# Mutating a nanobody against chorismate mutase

The target was chorismate mutase from Hyphomicrobiales.

Target sequence: MSAVDPALAAARVEIDAIDDRIVDHLVERVAVVRRVVGIKQAAGIPALLPDRVEEVVARVCDRACAKGIPPDLAEEVWRTIIAWTVRFEESQLDAKE

Starting nanobody, numbered sequentially along the chain: QVQLQESGGGLVQAGGSLRLSCAASGRTSGIFSMAWFRQTPGKEREFVAAIYLGDDDTLYADSVKGRLTISRGNAKNTVSLQMNVLKPDDTAVYYCAARDIALGRAWAYWGQGTQVTVSS

This is the structural model for those sequences.
């Protein structure tokens, strides 16, 4: 038989389905980021806005806490997403890759 | 330095309403969110509601959703908590809290608290 417990295998199926939905939301998020690049380019606004970064992190951590999951999970994830987003925006605002 | 002052607490019968207010004064330019917490004797302080001052978005604890509403007050850096359909379990000291962007995401500023007592 497989080395994987049936209950564990079933849980992995659930996690994979959830991860698919997370990726779908990342697709939506990146679409907004592409529009934000255009807005920032037109207005002369830089990609990195430190105060906004901290507001976003605070907001997601608050929601994690209110929903009963560790706020440090939300912080780790969103700081990674934001760091990538800032690098992406910087590359697009330079209009040269 | 930021000072927070709560008002509006008091005694009310179950099913009744109260409106709490909190005003922030002092060096408030970095305040980006304000919140209400509450505490009953023998329990840890409990998150009630938060508002984000940039866009007025809100967050509620599940225990109060639909009955309590946080909103901006008339003055800058003032928030209100409208409390409807109050239950004896809502009896607590209610604290206003604020965060400054320069100090991170911790609730750095706290008011003295205002007592809300809901009689059956």
């Amino acid at each position: 038989m497989s080395a994987v417990d049936p209950a564990l295998a079933a849980a992995r199926v659930e996690i994979d389905a959830i991860d698919d939905r997370i990726v779908d939301h990342l697709v939506e998020r990146v679409a907004v980021v592409r529009r934000v690049v255009g807005i920032k380019q037109a207005a002369g606004i830089p990609a990195l806005l430190p105060d906004r970064v901290e507001e976003v992190v605070a907001r997601v951590c608050d929601r994690a806490c209110a929903k009963g999951i560790p706020p440090d999970l939300a912080e780790e994830v969103w700081r990674t997403i934001i760091a990538w987003t800032v690098r992406f925006e910087e590359s697009q605002l330079d209009a040269k890759e | 330095q930021v000072q927070l002052q709560e008002s509006g607490g008091g005694l009310v019968q179950a099913g009744g309403s109260l409106r709490l207010s909190c005003a922030a004064s002092g060096r408030t330019s970095g305040i980006f969110s304000m919140a209400w917490f509450r505490q009953t004797p023998g329990k840890e302080r409990e998150f009630v509601a938060a508002i984000y001052l940039g866009d007025d978005d809100t967050l509620y604890a599940d225990s109060v959703k639909g009955r309590l509403t946080i909103s901006r007050g008339n003055a800058k850096n003032t928030v209100s908590l409208q409390m409807n359909v109050l239950k004896p379990d809502d009896t607590a000291v209610y604290y206003c809290a604020a965060r400054d962007i320069a100090l991170g995401r911790a609730w750095a500023y706290w008011g003295q608290g205002t007592q809300v007592t809901v009689s059956s």

All structures and binding outcomes described here were computed, and none was measured.

## Step 1: D57N/L59H/R99G

In the nanobody's CDR2, D57 formed a salt bridge with target R59, and L59 lay against target D62, R63 and A66. In CDR3, R99 paired with target D62. D57N/L59H/R99G greatly weakened predicted binding, and the starting design remained the parent sequence. The variant could not be placed reliably on the target. Losing two salt bridges was a plausible cause, though the three mutations could not be separated.

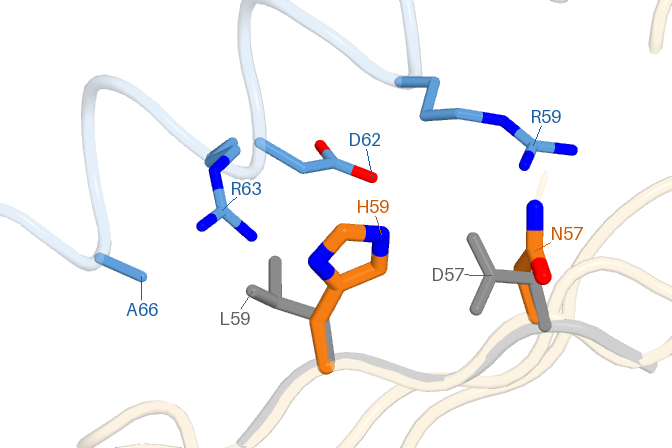
L59H and D57N laid onto the parent's pose near target R59, D62, R63 and A66, with old side chains gray, new ones orange and target residues blue. Each close-up shows one of several predicted models, with close polar atoms joined by dashes; a bond that most other predictions lack is treated as absent in the text.

## Step 2: I101Y

I101, in CDR3, rested against target D51 and E54. The I101Y change seemed to hurt predicted binding and was dropped. The tyrosine touched D51 and hydrogen-bonded to it, but no longer reached E54. An exposed hydrogen bond often gains little over bonding to water, and this one probably did not repay the lost fit of the isoleucine.

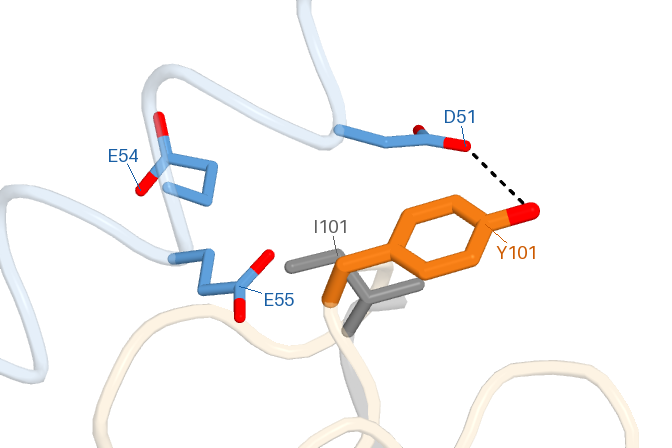
I101Y beside target D51, E54 and E55.

## Step 3: F32Y

F32, in CDR1, covered target E55 and A58. The call for F32Y was that predicted binding went down, so phenylalanine stayed. The tyrosine kept both neighbours, and nanobody Y52 gained packing against target D62, so the contacts did not explain the loss. Possibly the added hydroxyl was partly buried without a partner.

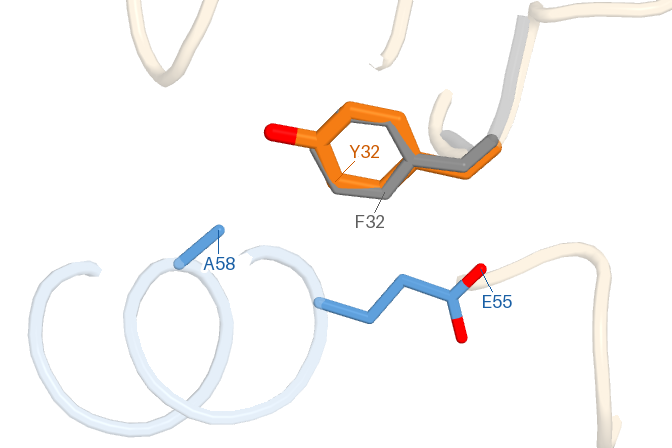
F32Y with target E55 and A58.

## Step 4: Y52P

Y52, in CDR2, leaned on target R59 and hydrogen-bonded to target D62. The verdict on Y52P was much reduced binding in the model, and it was discarded. No dependable complex emerged. Proline removes both the aromatic ring and the backbone amide hydrogen, so it may have distorted CDR2 as well as giving up the contacts.

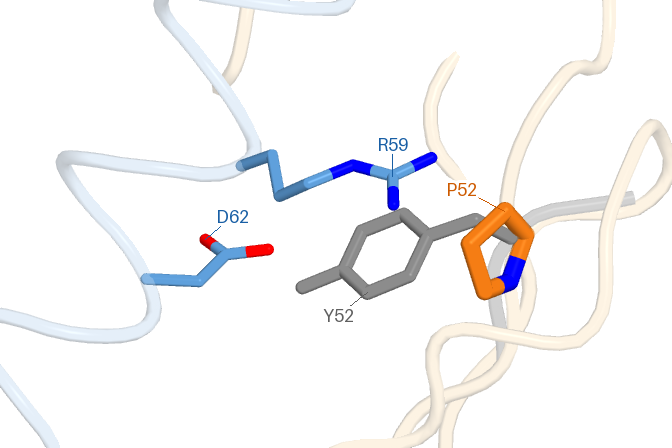
Y52P laid onto the parent's pose, with target R59 and D62.

## Step 5: Y52N/R99F/R105K

Nanobody Y52 and R99 both engaged target D62, while R105, in CDR3, lay along target A58 and C61 and formed a salt bridge with E75. Y52N/R99F/R105K sharply weakened predicted binding, leaving the parent sequence in place. The binding mode became uncertain. Replacing both polar partners of target D62 was a likely problem, although the lysine could also have contributed.

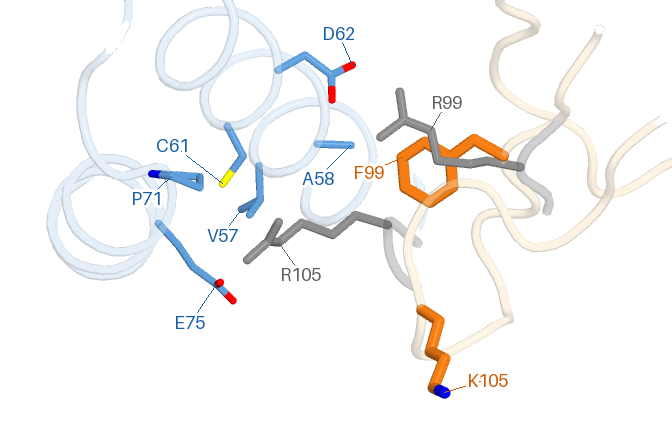
R105K and R99F laid onto the parent's pose, with target V57, A58, C61, D62, P71 and E75.

## Step 6: G54S

G54, in CDR2, had no consistent contact with the target. The G54S change seemed to help predicted binding, and this variant became the parent sequence. The serine hydrogen-bonded to target E55 and R59. A small hydroxyl can both donate and accept, which probably suited a spot between an acid and a base. Nanobody D55 also came close to target E55, a like-charge approach that was apparently tolerable.

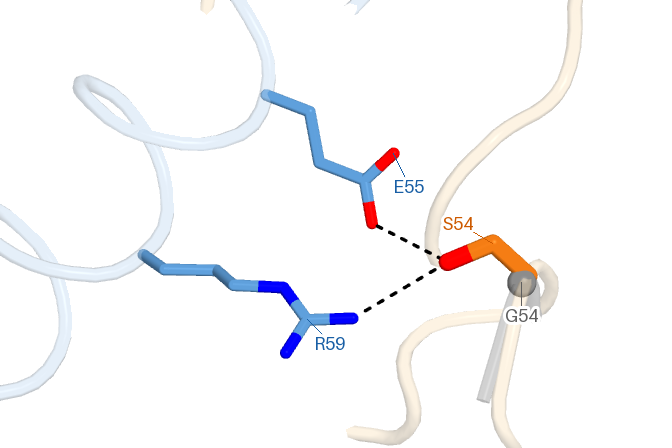
G54S with target E55 and R59.

## Step 7: R99S/I101W/R105K

All three positions were in CDR3: R99 paired with target D62, I101 touched D51 and E54, and R105 reached A58, C61 and E75. The call for R99S/I101W/R105K was a steep fall in predicted binding, and none was kept. The model found no convincing placement. Losing the R99 charge or crowding position 101 with tryptophan could each have been responsible.

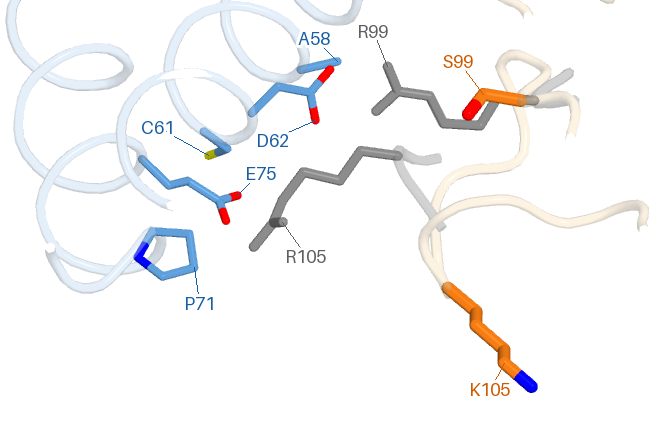
R105K and R99S laid onto the parent's pose, with target A58, C61, D62, P71 and E75.

## Step 8: W107L

W107, in CDR3, only grazed target D62. The verdict on W107L was reduced binding in the prediction, so the parent sequence stood. The leucine made no lasting contact, but the interface shifted around it. Framework F47 settled against target D62, C65 and A66, while nanobody R105 lost its packing against A58 and C61, and S54 lost its hydrogen bond to target R59. The tryptophan may therefore have mattered by supporting the CDR3 conformation.

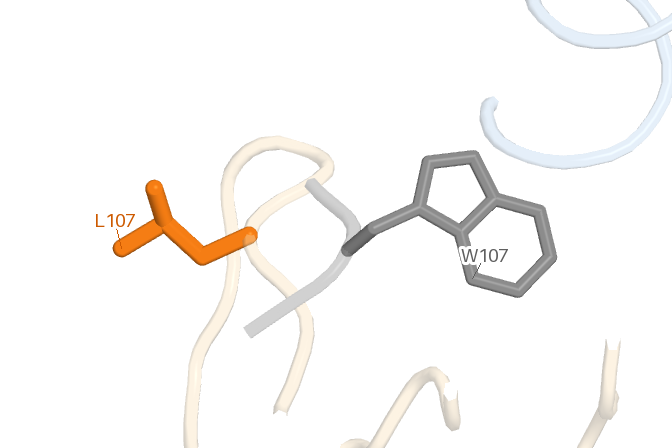
W107L, with the parent laid onto the variant's pose and no target residue near enough to draw.

## Step 9: M34Y/R105A/W107L

M34, in CDR1, had no stable target contact, R105 spanned target A58, C61 and E75, and W107 brushed target D62. M34Y/R105A/W107L strengthened predicted binding, and all three mutations entered the parent sequence.

A105 gave up the E75 salt bridge but sat against target V57 and A58, with its backbone hydrogen-bonded to target E54. Neither Y34 nor L107 engaged the target steadily. Nanobody F47 again met target D62, C65 and A66, while the contacts from S54 to target R59 and from L59 to target A66 disappeared. Since W107L alone had been unfavorable, the gain presumably needed M34Y, R105A or both. Perhaps alanine let the loop lie closer to the helix.

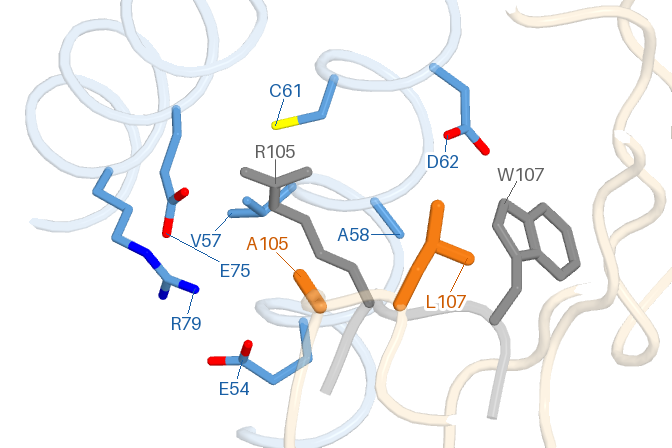
R105A and W107L, with target E54, V57, A58, C61, D62, E75 and R79.

## Step 10: A106K

A106, in CDR3, made no regular contact with the target. The A106K change seemed to do essentially nothing to predicted binding and was not adopted. The lysine found no partner either, and added packing by nanobody Y52 against target D62 and by L59 against A66 brought no clear benefit. The side chain probably faced solvent.

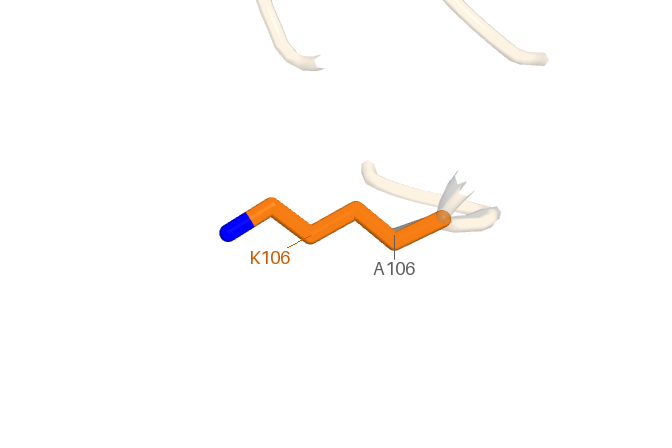
A106K, with no target residue near enough to draw.

## Step 11: D57H

Nanobody D57 still formed its CDR2 salt bridge with target R59. The call for D57H was that predicted binding dropped heavily, and the aspartate was retained. The variant had no well-defined position on the target. Histidine is bulkier and lacks the negative charge, so this single mutation suggested that pairing with R59 was an anchor of the interface. That would also fit step 1.

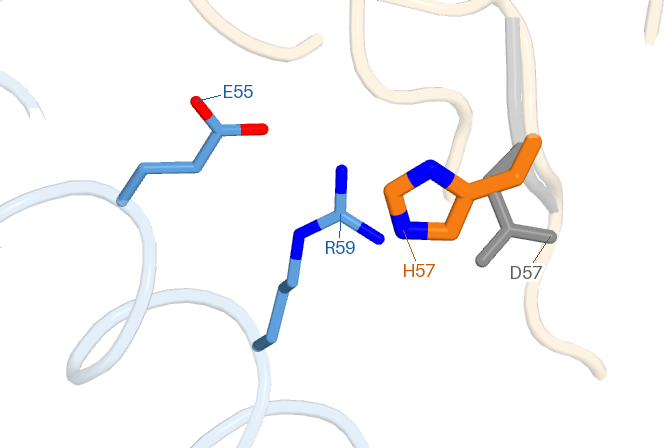
D57H laid onto the parent's pose, with target E55 and R59.

## Step 12: F32E/L59Y/I101M

Nanobody F32 now covered target E54, E55 and A58, L59 touched target D62 and R63, and I101 met D51 and E54. The verdict on F32E/L59Y/I101M was greatly reduced binding in the model, and the set was rejected. No trustworthy arrangement was found. A glutamate beside two target glutamates was the obvious suspect, but two other hydrophobic contacts had been altered with it.

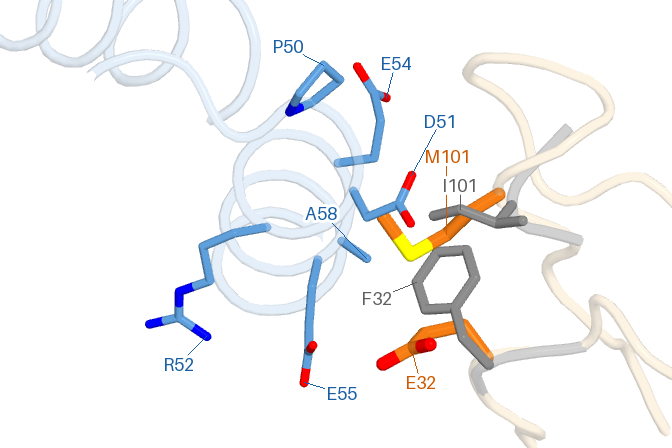
F32E and I101M laid onto the parent's pose, with target P50, D51, R52, E54, E55 and A58.

## Step 13: S54D/D55F/G104K

In CDR2, S54 hydrogen-bonded to target E55, and D55 paired with target R59 while lying near E55. In CDR3, G104 just reached target E54. S54D/D55F/G104K weakened predicted binding and was not carried forward. Nanobody D54 now faced the like charge of target E55, and F55 made no persistent contact. K104 lay against target E54 without a salt bridge, and Y52 gained packing against target D62. Those additions probably could not offset the lost hydrogen bond and ion pair.

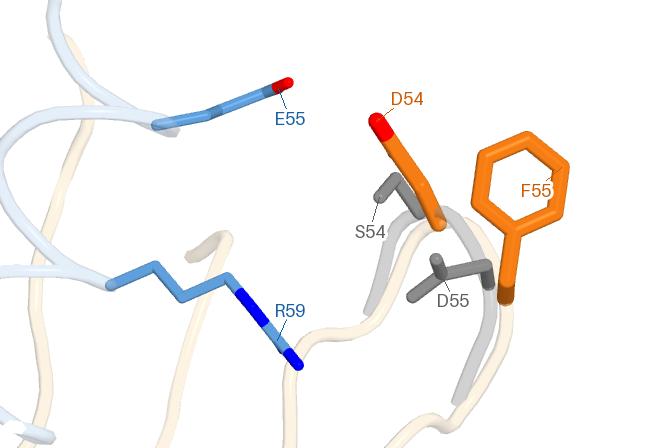
S54D and D55F, with target E55 and R59.

## Step 14: Y52F

Nanobody Y52 still lay against target R59 and offered its hydroxyl to target D62. The Y52F change seemed to make little difference to predicted binding, and the parent sequence kept its tyrosine. The phenylalanine lost the hydrogen bond but contacted target A58 and R59, while nanobody A50 met target D62. The hydroxyl thus appeared dispensable as long as the ring remained.

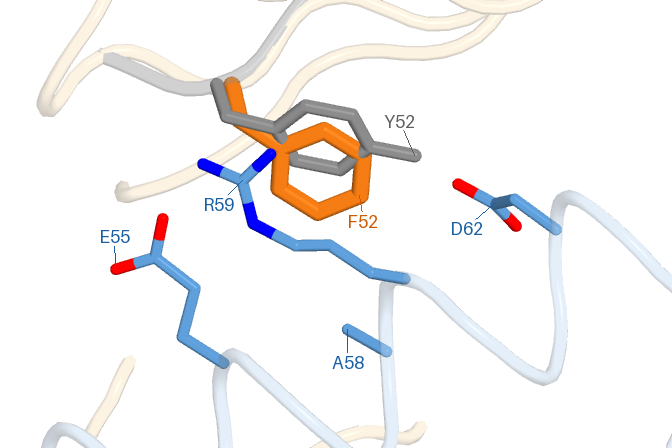
Y52F with target E55, A58, R59 and D62.

## Step 15: Y52S

This mutation put a small alcohol in place of the same tyrosine, with its contacts to target R59 and D62. The call for Y52S was that predicted binding fell, so it was set aside. The serine held no contact, though nanobody A50 again touched target D62. Nanobody S54 lost its hydrogen bond to target E55, and D55 lost both its salt bridge to R59 and its proximity to E55. Taken with Y52F and Y52P, this suggested that the ring both packed against the target and positioned the rest of CDR2.

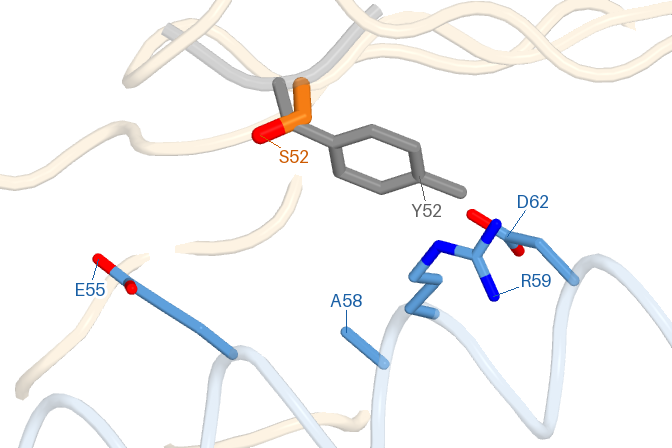
Y52S with target E55, A58, R59 and D62.

## Step 16: Y52K/R99V/I101E

Nanobody Y52 contacted target R59 and D62, R99 now touched A58 as well as pairing with D62, and I101 rested on D51 and E54. The verdict on Y52K/R99V/I101E was severely reduced binding in the prediction, and the parent sequence was unchanged. The model could not settle on a complex. The set likely put lysine beside an arginine and glutamate beside two acids, and it removed a salt bridge, so no single cause stood out.

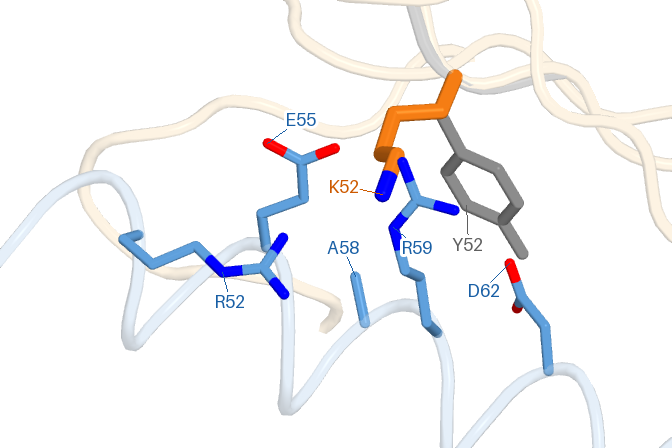
Y52K laid onto the parent's pose, with target R52, E55, A58, R59 and D62.

## Step 17: D56G/A102E/A105R

Neither D56 in CDR2 nor A102 in CDR3 had a steady target contact. A105 touched target V57 and A58, with a backbone hydrogen bond to E54. D56G/A102E/A105R weakened predicted binding and was abandoned. The restored arginine kept those interactions, added packing against target C61 and E75, and regained the E75 salt bridge. G56 and E102 stayed out of contact. The richer contacts did not explain the decline, which might have reflected the cost of ordering a long arginine or of bringing E102 toward an acidic surface.

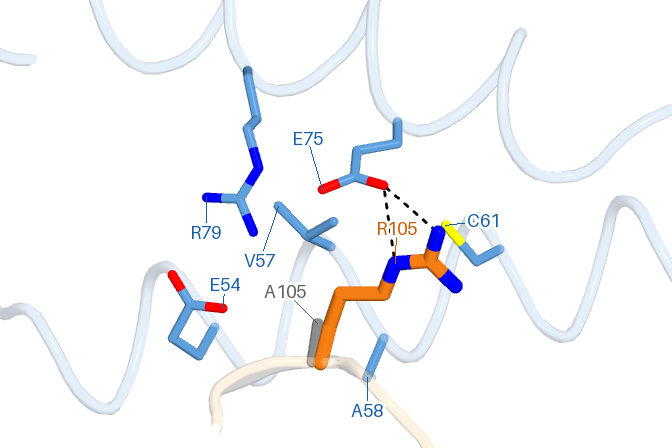
A105R with target E54, V57, A58, C61, E75 and R79.

## Step 18: Y52K/D57Y/R99Y

Nanobody Y52 and D57 both engaged target R59, while Y52 and R99 shared target D62, and R99 also touched A58. The Y52K/D57Y/R99Y change seemed to hurt predicted binding badly and was not kept. No credible docked structure resulted. Disruption on both sides of the central R59 and D62 pair was the likely reason, and replacing nanobody D57 alone had already been very costly.

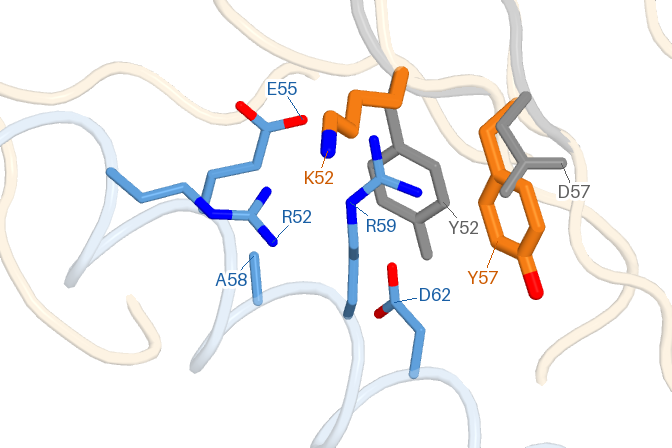
Y52K and D57Y laid onto the parent's pose, with target R52, E55, A58, R59 and D62.

## Step 19: D56G

Nanobody D56 sat between two salt-bridging aspartates in CDR2 but had no regular target contact itself. The call for D56G was that predicted binding stayed about flat, and the parent sequence was retained. The glycine made no contact, although nanobody S54 regained its hydrogen bond to target R59 and L59 touched target A66 again. This neutrality suggested that the loss in step 17 came from A102E, A105R or the combination.

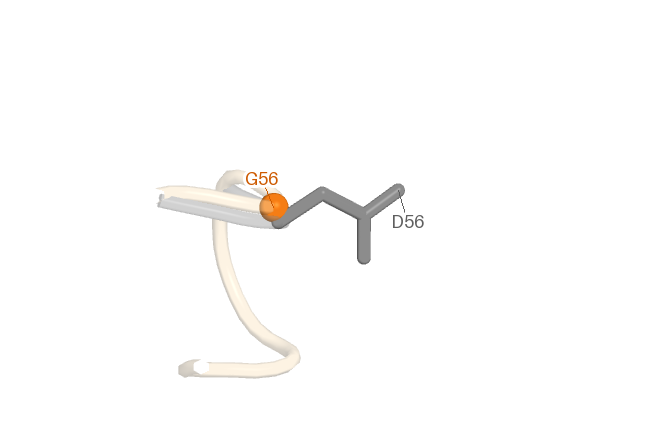
D56G, with no target residue near enough to draw.

## The final design and what the target favored

The best design was the step 9 variant, carrying M34Y/G54S/R105A/W107L. Its predicted binding was far better than that of the start, and its modelled interface was moderately confident.

Final sequence: QVQLQESGGGLVQAGGSLRLSCAASGRTSGIFSYAWFRQTPGKEREFVAAIYLSDDDTLYADSVKGRLTISRGNAKNTVSLQMNVLKPDDTAVYYCAARDIALGAALAYWGQGTQVTVSS

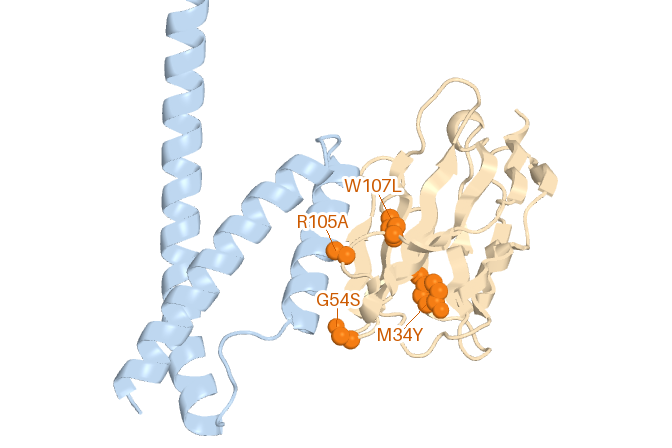
The whole final complex, with the target pale blue, the nanobody pale orange and side chains that differ from the start shown as orange spheres.

The predictions favored complementary charges around target R59 and D62. Nanobody D55 and D57 paired with R59, and D57 had the clearest support from a single mutation. Nanobody R99 paired with target D62. Every variant that replaced it fared far worse, though it was never changed alone.

Around these charges, the model preferred an aromatic ring at nanobody position 52, phenylalanine over tyrosine at 32, and isoleucine over tyrosine at 101. Serine at 54 supplied a small hydrogen-bonding group for target E55. Alanine at 105 fitted against target V57 and A58, but was favored only as part of a set with Y34 and L107. Nanobody F47, L59 and D62 completed the interface along target residues D62 to K67, without being tested individually.

The predictions argued against removing the ring at 52, losing the acid at 57 or introducing W107L on its own. Less directly, they disfavored new acids facing target D51, E54 and E55. Single changes at nanobody 56 and 106 offered nothing, and extra contacts alone were a poor guide to predicted binding.